Editing a minibinder against an Arthrobacter HPt domain

The target is an HPt domain-containing protein from an unclassified Arthrobacter, possibly just one domain of it, and the binder is a 63-residue minibinder. Nothing here was measured in a lab: all structures and binding effects are computed predictions.

Target sequence: MPLVDPVVLQDLEDELGQPDLVTNFAKDYVRLWEQRERRLIASLANQDRAAALDAVISLKVSSTMVGALRLAGLAQALESAVRRGDLGGGFFPELISAHGWATVNELRAQYLQHRG

Starting binder: MSKKLKKIRKAFKLFSEEFPKPSPSLLEIIEAAASSEDDDLSPEEILEKMKEKMEKLKEKEKQ

Modelled complex:
């Protein structure tokens, strides 16, 4: 079962009528994943609720847009925990990190490899 | 698809029509639209947040 749903990106290309823009968005997602991962982890470690919410909401939205629906679901669960004041997050930060790297690898291999 | 995501996608389409050349920081521009907790923003208001982020990123590159 794929971590990235290719129909989601195809639908976005069709909606915008500009496939290169979607490719650029996906390239940015891959290129910036580690920075975004570090931002999320640091915000939780600093117990900075506002920064953690910004980071996890951003992750949820961008992951949904590239079709990474499992990662988006993990981000939603962590968002709920942060809203309740649980900035430790349990296992969610480790799960998000592991799923995020797997998602990025799949997006690079399955969507980006043949799109320049 | 959530109501907020639909508005962000509409704002993204409007942005793409106004700025058809790919931005090197497009993800960061979309993230600015996504980080608001206010679900009452219209797609046009979201677009303005995206433009504001784009201008900040351009200014940062000049420094």
């Amino acid at each position: 079962m794929p971590l990235v749903d290719p129909v989601v990106l195809q639908d976005l290309e069709d909606e915008l009528g500009q496939p290169d823009l979607v490719t650029n968005f996906a390239k940015d997602y891959v290129r910036l994943w580690e920075q975004r991962e570090r931002r999320l982890i640091a915000s939780l470690a600093n117990q900075d609720r506002a920064a953690a919410l910004d980071a996890v909401i951003s992750l949820k939205v961008s992951s949904t847009m590239v079709g990474a629906l499992r990662l988006a679901g993990l981000a939603q669960a962590l968002e709920s925990a942060v809203r309740r004041g649980d900035l430790g997050g349990g296992f969610f930060p480790e799960l998000i990190s592991a799923h995020g790297w797997a998602t990025v690898n799949e997006l690079r291999a399955q969507y980006l490899q043949h799109r320049g | 698809m959530s109501k907020k995501l639909k508005k962000i996608r509409k704002a993204f389409k409007l942005f793409s029509e106004e700025f058809p050349k790919p931005s090197p920081s497009l993800l960061e521009i979309i993230e600015a639209a996504a980080s608001s907790e206010d679900d009452d923003l219209s797609p046009e208001e979201i677009l303005e947040k995206m433009k504001e982020k784009m201008e900040k990123l351009k200014e940062k590159e000049k420094q």

The starting design meets the target with two helices and the loop between them. On the binder's first helix, Leu5, Ile8 and Phe12 cover a hydrophobic surface that includes the target's Leu12, Leu16, Leu21, Val61 and Met65, while binder Arg9 forms a salt bridge with target Glu15. On the second helix, Leu26, Leu27 and Ile30 gather around target Phe25, and binder Glu31 pairs with target Arg36.

Each step edits the best design so far, called the reference, and is compared with it. Edits always name binder positions.

1. L5M + F12M is predicted to improve binding. Leu5 reached the target's Thr64 and Met65, and Met5 adds Lys60 and Val61. Met12 keeps target Leu12 and Met65 but trades Leu16 and Leu21 for Phe25. Flexible methionines may settle into this surface more easily, though their contributions cannot be separated here. Both edits carry forward into the new reference.

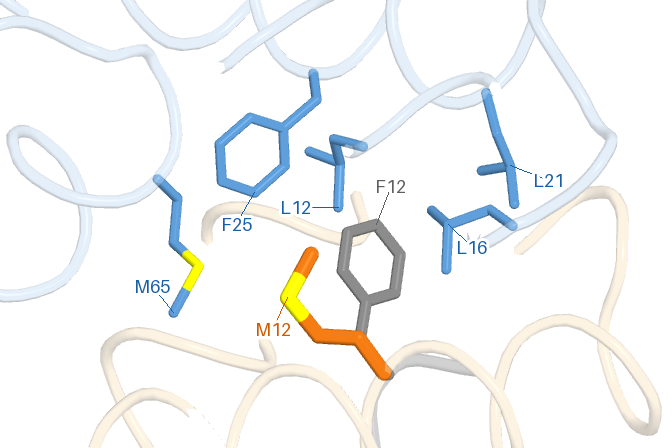
F12M beside target Leu12, Leu16, Leu21, Phe25 and Met65, with the old side chain gray, the new one orange and target residues blue. Here and below, any dashes link polar atoms that lie close in one sampled model; the text counts only contacts that most of the models share.

2. R9F + M12F is expected to hurt. Phe9 keeps arginine's contacts with target Leu12 and Met65, but cannot form its salt bridge to Glu15 or its hydrogen bond to the Asp11 backbone. Phe12 touches target Leu16 in place of Phe25. The lost polar bonds are a plausible cost, and the reference stays.

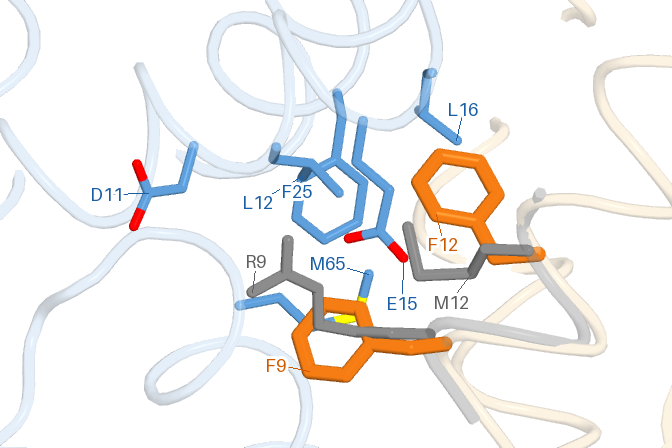
R9F + M12F with target Asp11, Leu12, Glu15, Leu16, Phe25 and Met65.

3. E17N + L26Y is predicted to impair binding. Binder position 17 only grazes target Gln18, before and after. Leu26 lay against target Leu21 and Phe25, whereas Tyr26 holds only Leu21. A large ring with a polar tip may fit this hydrophobic spot poorly, and the pair is dropped.

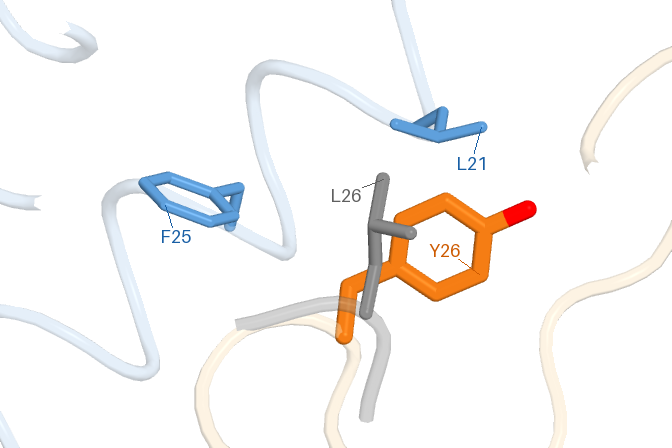
L26Y next to target Leu21 and Phe25.

4. With R9W + K10S, predicted binding weakens. Trp9 spreads over the target's Leu12, Leu16, Leu21, Val22, Phe25 and Met65, but gives up arginine's bonds to Glu15 and Asp11. Ser10 loses lysine's faint touch on target Glu15. The broader hydrophobic coverage apparently does not repay what is lost.

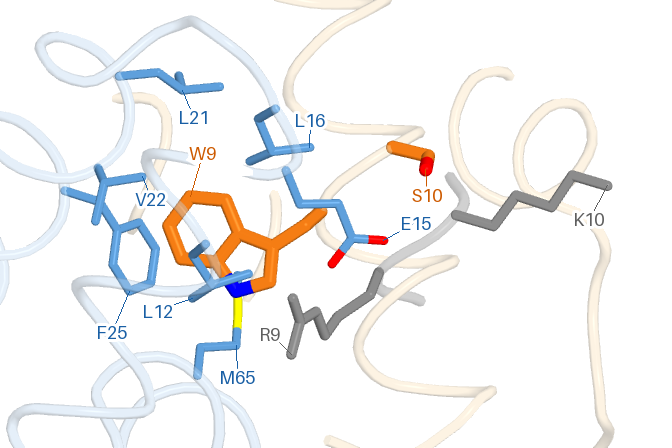
R9W + K10S with target Leu12, Glu15, Leu16, Leu21, Val22, Phe25 and Met65.

5. M5I + R9F is expected to hurt badly. The shorter, branched Ile5 keeps target Val61 and Thr64 but lets go of Lys60 and Met65. Phe9 again lacks the bonds to target Glu15 and Asp11. Weakening adjacent turns of the first helix together may explain the size of the drop.

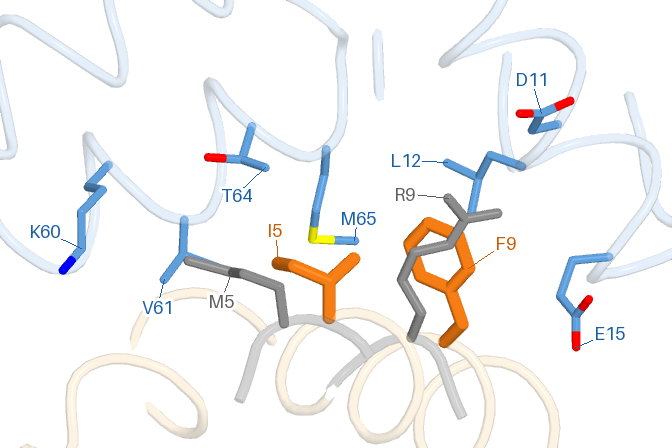
M5I + R9F with target Asp11, Leu12, Glu15, Lys60, Val61, Thr64 and Met65.

6. L27W + E28D is predicted to impair binding sharply. Trp27 retains leucine's contacts with target Phe25, Asp28 and Tyr29, and adds Leu32, Arg36 and Ser62. The shortened binder Asp28 no longer reaches target Leu32. Nearby, binder Glu31 loses its packing against target Arg36 and a backbone hydrogen bond with Ser58, so the bulky ring may be crowding its neighbor.

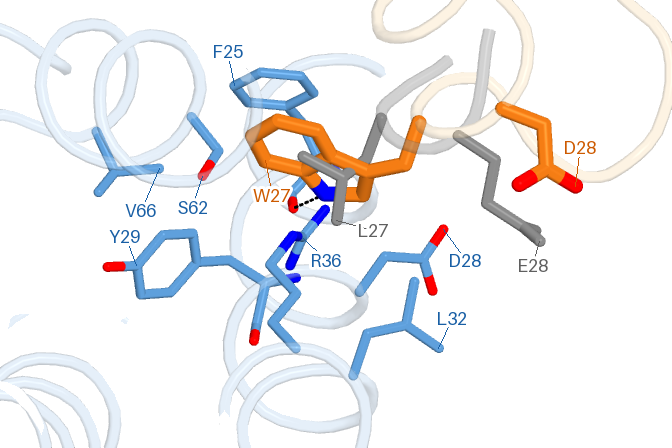
L27W + E28D among target Phe25, Asp28, Tyr29, Leu32, Arg36 and Ser62.

7. R9Y + S25T is expected to hurt binding. Tyr9 rests against target Leu12 and Met65, but its hydroxyl replaces neither of arginine's polar bonds. In the binder's loop, Ser25 was hydrogen-bonded to target Asp28, which Thr25 only brushes. Either loss could account for the result.

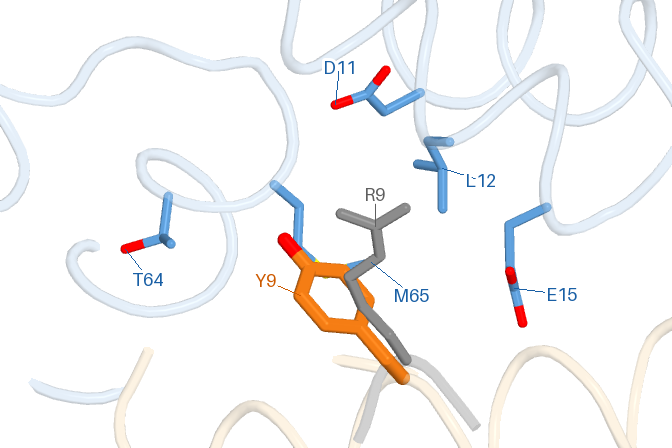
R9Y with target Asp11, Leu12, Glu15, Thr64 and Met65.

8. Predicted binding falls with M12W + P20Y. Trp12 adds target Leu16 and Leu21 to methionine's contacts, while Tyr20, like the proline before it, hardly reaches the target. Binder Ser16 loses a backbone hydrogen bond with target Gln18, and binder Pro22 leaves target Leu21. Extra bulk, or a loop loosened by losing proline, could be responsible.

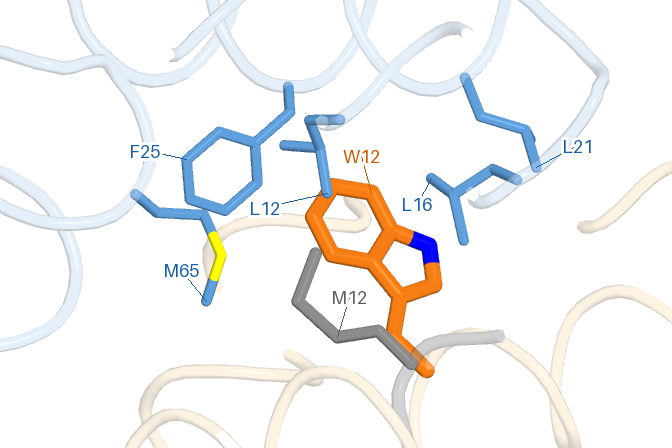
M12W against target Leu12, Leu16, Leu21, Phe25 and Met65.

9. R9K + L27I leaves predicted binding about the same. Lys9 preserves the salt bridge to target Glu15 and the contact with Leu12, though it loses Asp11 and Met65. Ile27 keeps leucine's partners and adds target Ser62. Set beside the aromatic replacements, this suggests that positive charge is what matters at position 9. The reference is unchanged.

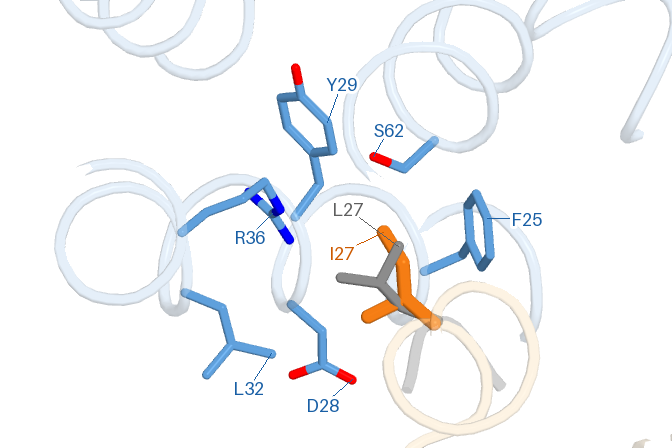
L27I with target Phe25, Asp28, Tyr29, Leu32, Arg36 and Ser62.

10. R9F + A34K is predicted to impair binding. Lys34 leaves target Val61, where alanine sat, to reach Asp54, Ile57 and Ser58, forming a salt bridge with Asp54. Meanwhile, Phe9 forfeits the bridge to target Glu15, and binder Met5 and Ile8 also come off Val61. The new charge pair seems too little to offset these losses.

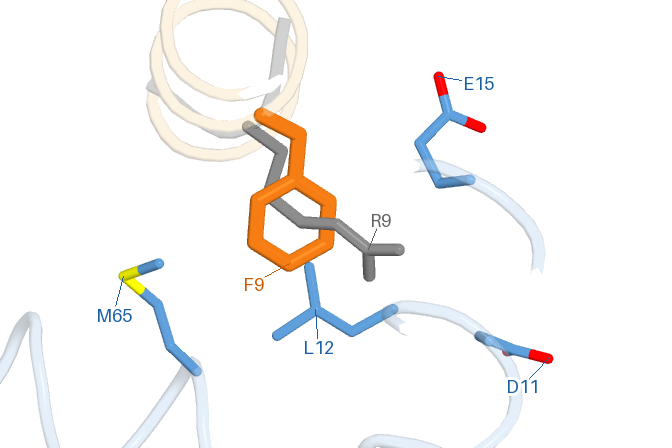
R9F beside target Asp11, Leu12, Glu15 and Met65.

11. S25L + L26F is expected to hurt considerably. Leu25 has no hydroxyl to continue serine's hydrogen bond with target Asp28. Phe26 touches target Leu21 and Phe25 just as leucine did, but binder Met12 loses its contact with Phe25. Both the missing bond and an awkward fit for the ring are possible causes.

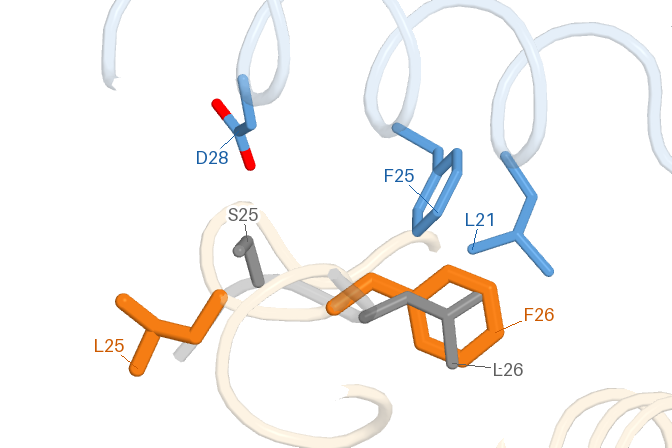
S25L + L26F near target Leu21, Phe25 and Asp28.

12. M5L + M54Q makes little difference to predicted binding. Leu5 keeps only target Thr64, giving up Lys60, Val61 and Met65. Binder position 54, on the third helix, stays clear of the target either way. Methionine's longer reach at position 5 therefore looks dispensable, unless Gln54 compensates indirectly. Neither edit is kept.

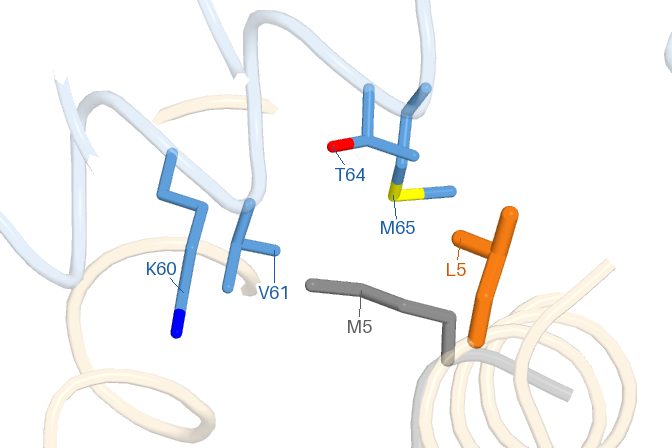
M5L with target Lys60, Val61, Thr64 and Met65.

13. P24V + S35K is expected to help. Binder position 24 makes no lasting target contact as proline or valine. Ser35 was hydrogen-bonded to target Asp54, and the longer Lys35 forms a salt bridge there, lies along Ile57 and Ser58, and hydrogen-bonds to Ser58. These gains may outweigh its closeness to the positively charged target Arg39, although Val24 could also contribute by reshaping the loop. This design becomes the reference.

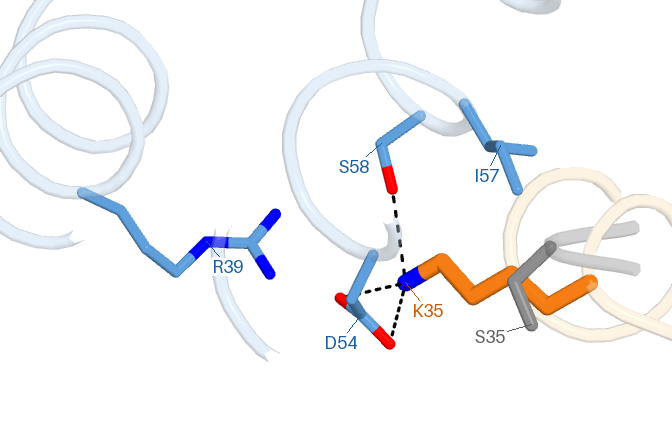
S35K among target Arg39, Asp54, Ile57 and Ser58.

14. L26A + E31R is predicted to impair binding severely, and the binder can no longer be placed on the target with confidence. There are thus no reliable new contacts to read. Alanine removes most of the side chain that met target Leu21 and Phe25, and arginine reverses the charge that paired with target Arg36. Either could plausibly unseat the second helix.

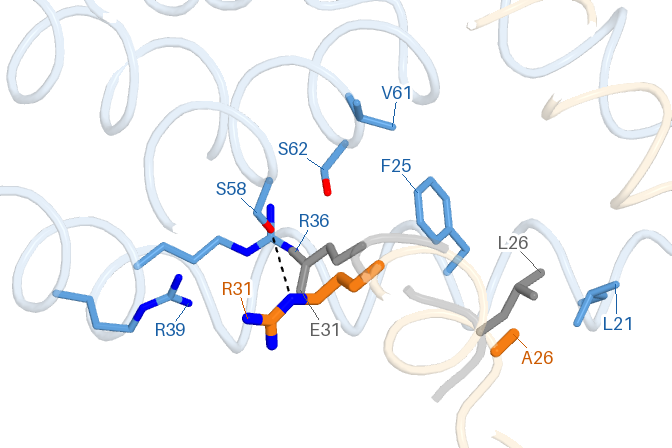
L26A + E31R with target Leu21, Phe25, Arg36, Arg39 and Ser58.

15. M12R + P20I brings a large predicted loss of binding. Arg12 keeps methionine's contacts with target Leu12 and Met65 and even gains a salt bridge to Glu15. Position 20 remains at the fringe, near target Gln18. Placing a charge on a hydrophobic patch may cost more than the bridge returns, though the lost loop proline is also a suspect.

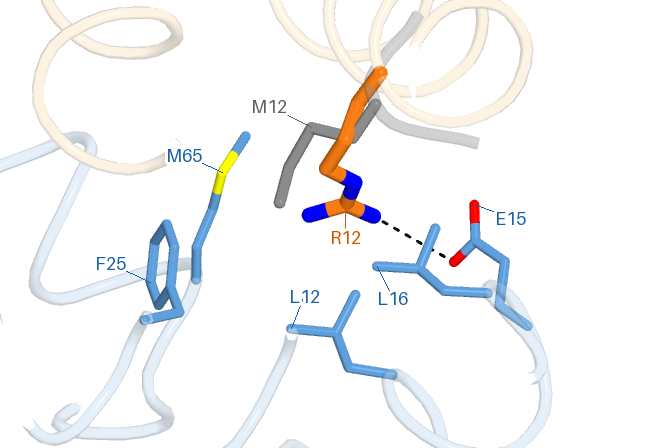
M12R beside target Leu12, Glu15, Leu16, Phe25 and Met65.

16. L26M + L27P is expected to hurt greatly. Met26 holds target Phe25 but loses Leu21, and Pro27 holds target Phe25 and Asp28 but loses Ser62. Proline also restricts the backbone and lacks an amide hydrogen, so it may alter how the second helix begins.

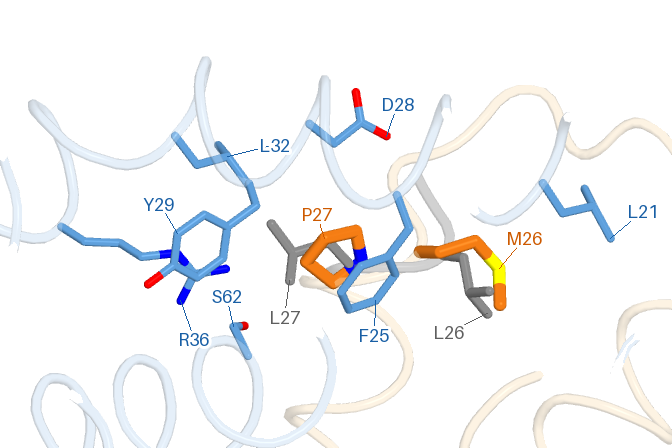
L26M + L27P with target Leu21, Phe25, Asp28, Tyr29 and Ser62.

17. K13L + L26Q is predicted to impair binding by a wide margin. Lys13 lay along target Glu15 and hydrogen-bonded to its backbone, while Leu13 touches Leu16 instead. Gln26 keeps target Leu21 but loses Phe25. Each edit seems to mismatch its site, one removing a polar bond and the other bringing an amide to a hydrophobic surface.

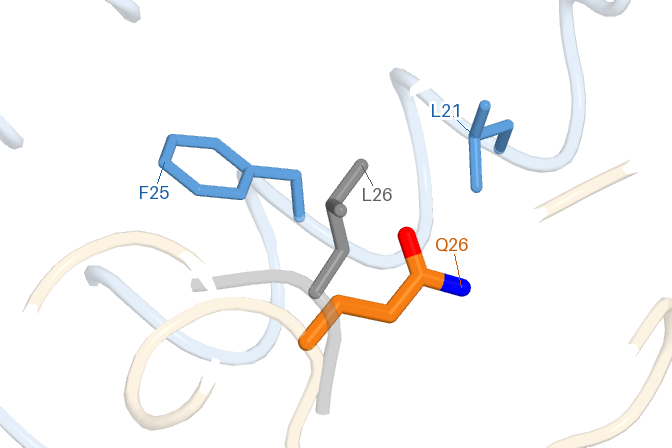
L26Q next to target Leu21 and Phe25.

18. Predicted binding also drops steeply with L26Q + I30F. Gln26 again loses target Phe25. Phe30 meets the same target residues as isoleucine, Phe25 and Met65, so its bulk brings no new partner. The shared glutamine is a likely contributor to this drop and the previous one, but it is not tested alone.

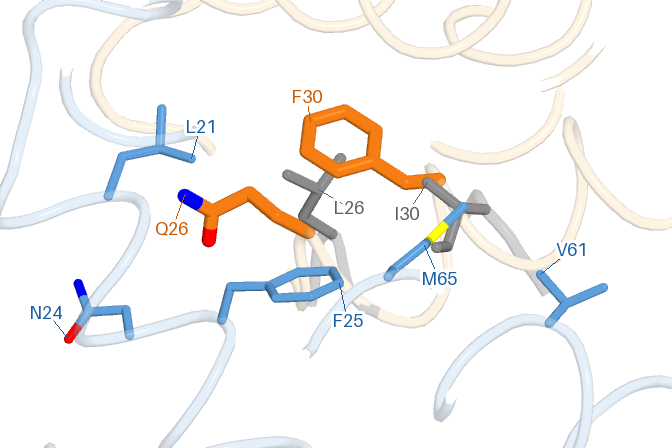
L26Q + I30F with target Leu21, Asn24, Phe25, Val61 and Met65.

19. M12F + K35S is expected to hurt. Both edits restore starting residues. Phe12 adds target Leu16 to methionine's Leu12 and Met65, while Ser35 gives up lysine's hold on target Asp54, Ile57 and Ser58. The result fits a useful role for Lys35, Met12 or both, and the reference stands.

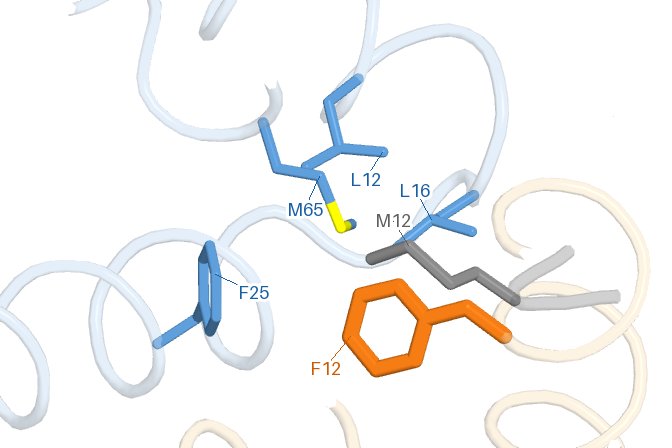
M12F with target Leu12, Leu16, Phe25 and Met65.

The best design overall comes from step 13 and carries L5M + F12M + P24V + S35K. It is predicted to bind far better than the start, with a confidently modelled interface.

Final binder: MSKKMKKIRKAMKLFSEEFPKPSVSLLEIIEAAAKSEDDDLSPEEILEKMKEKMEKLKEKEKQ

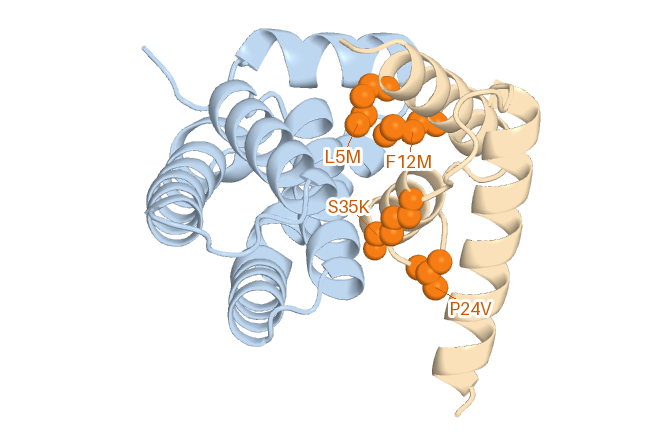
The final complex, with the target pale blue, the binder pale orange and side chains that differ from the start as orange spheres.

What does this target want from a binder? Since edits came in pairs, the preferences at single positions are inferences. The predictions favor a core of medium-sized, nonaromatic hydrophobic side chains: Met12 against target Leu12 and Met65, Leu26 against target Leu21 and Phe25, and Leu27 and Ile30 also around Phe25. Every design that replaces Leu26 fares worse. There appears to be some freedom elsewhere, with isoleucine tolerated at position 27 and leucine at position 5.

Around that core, the predictions favor matched polar partners. Binder position 9 suits arginine or lysine facing target Glu15, with Lys13 bonding to that residue's backbone. Binder Ser25 serves target Asp28, binder Glu31 pairs with target Arg36, and binder Lys35 reaches target Asp54 and Ser58.

The predictions disfavor aromatic rings at binder positions 9, 12, 26 and 27, charged or polar groups in the core, and proline at position 27. Touching more of the target is not enough, as each tryptophan tried widens the contact yet belongs to a design predicted to bind less well.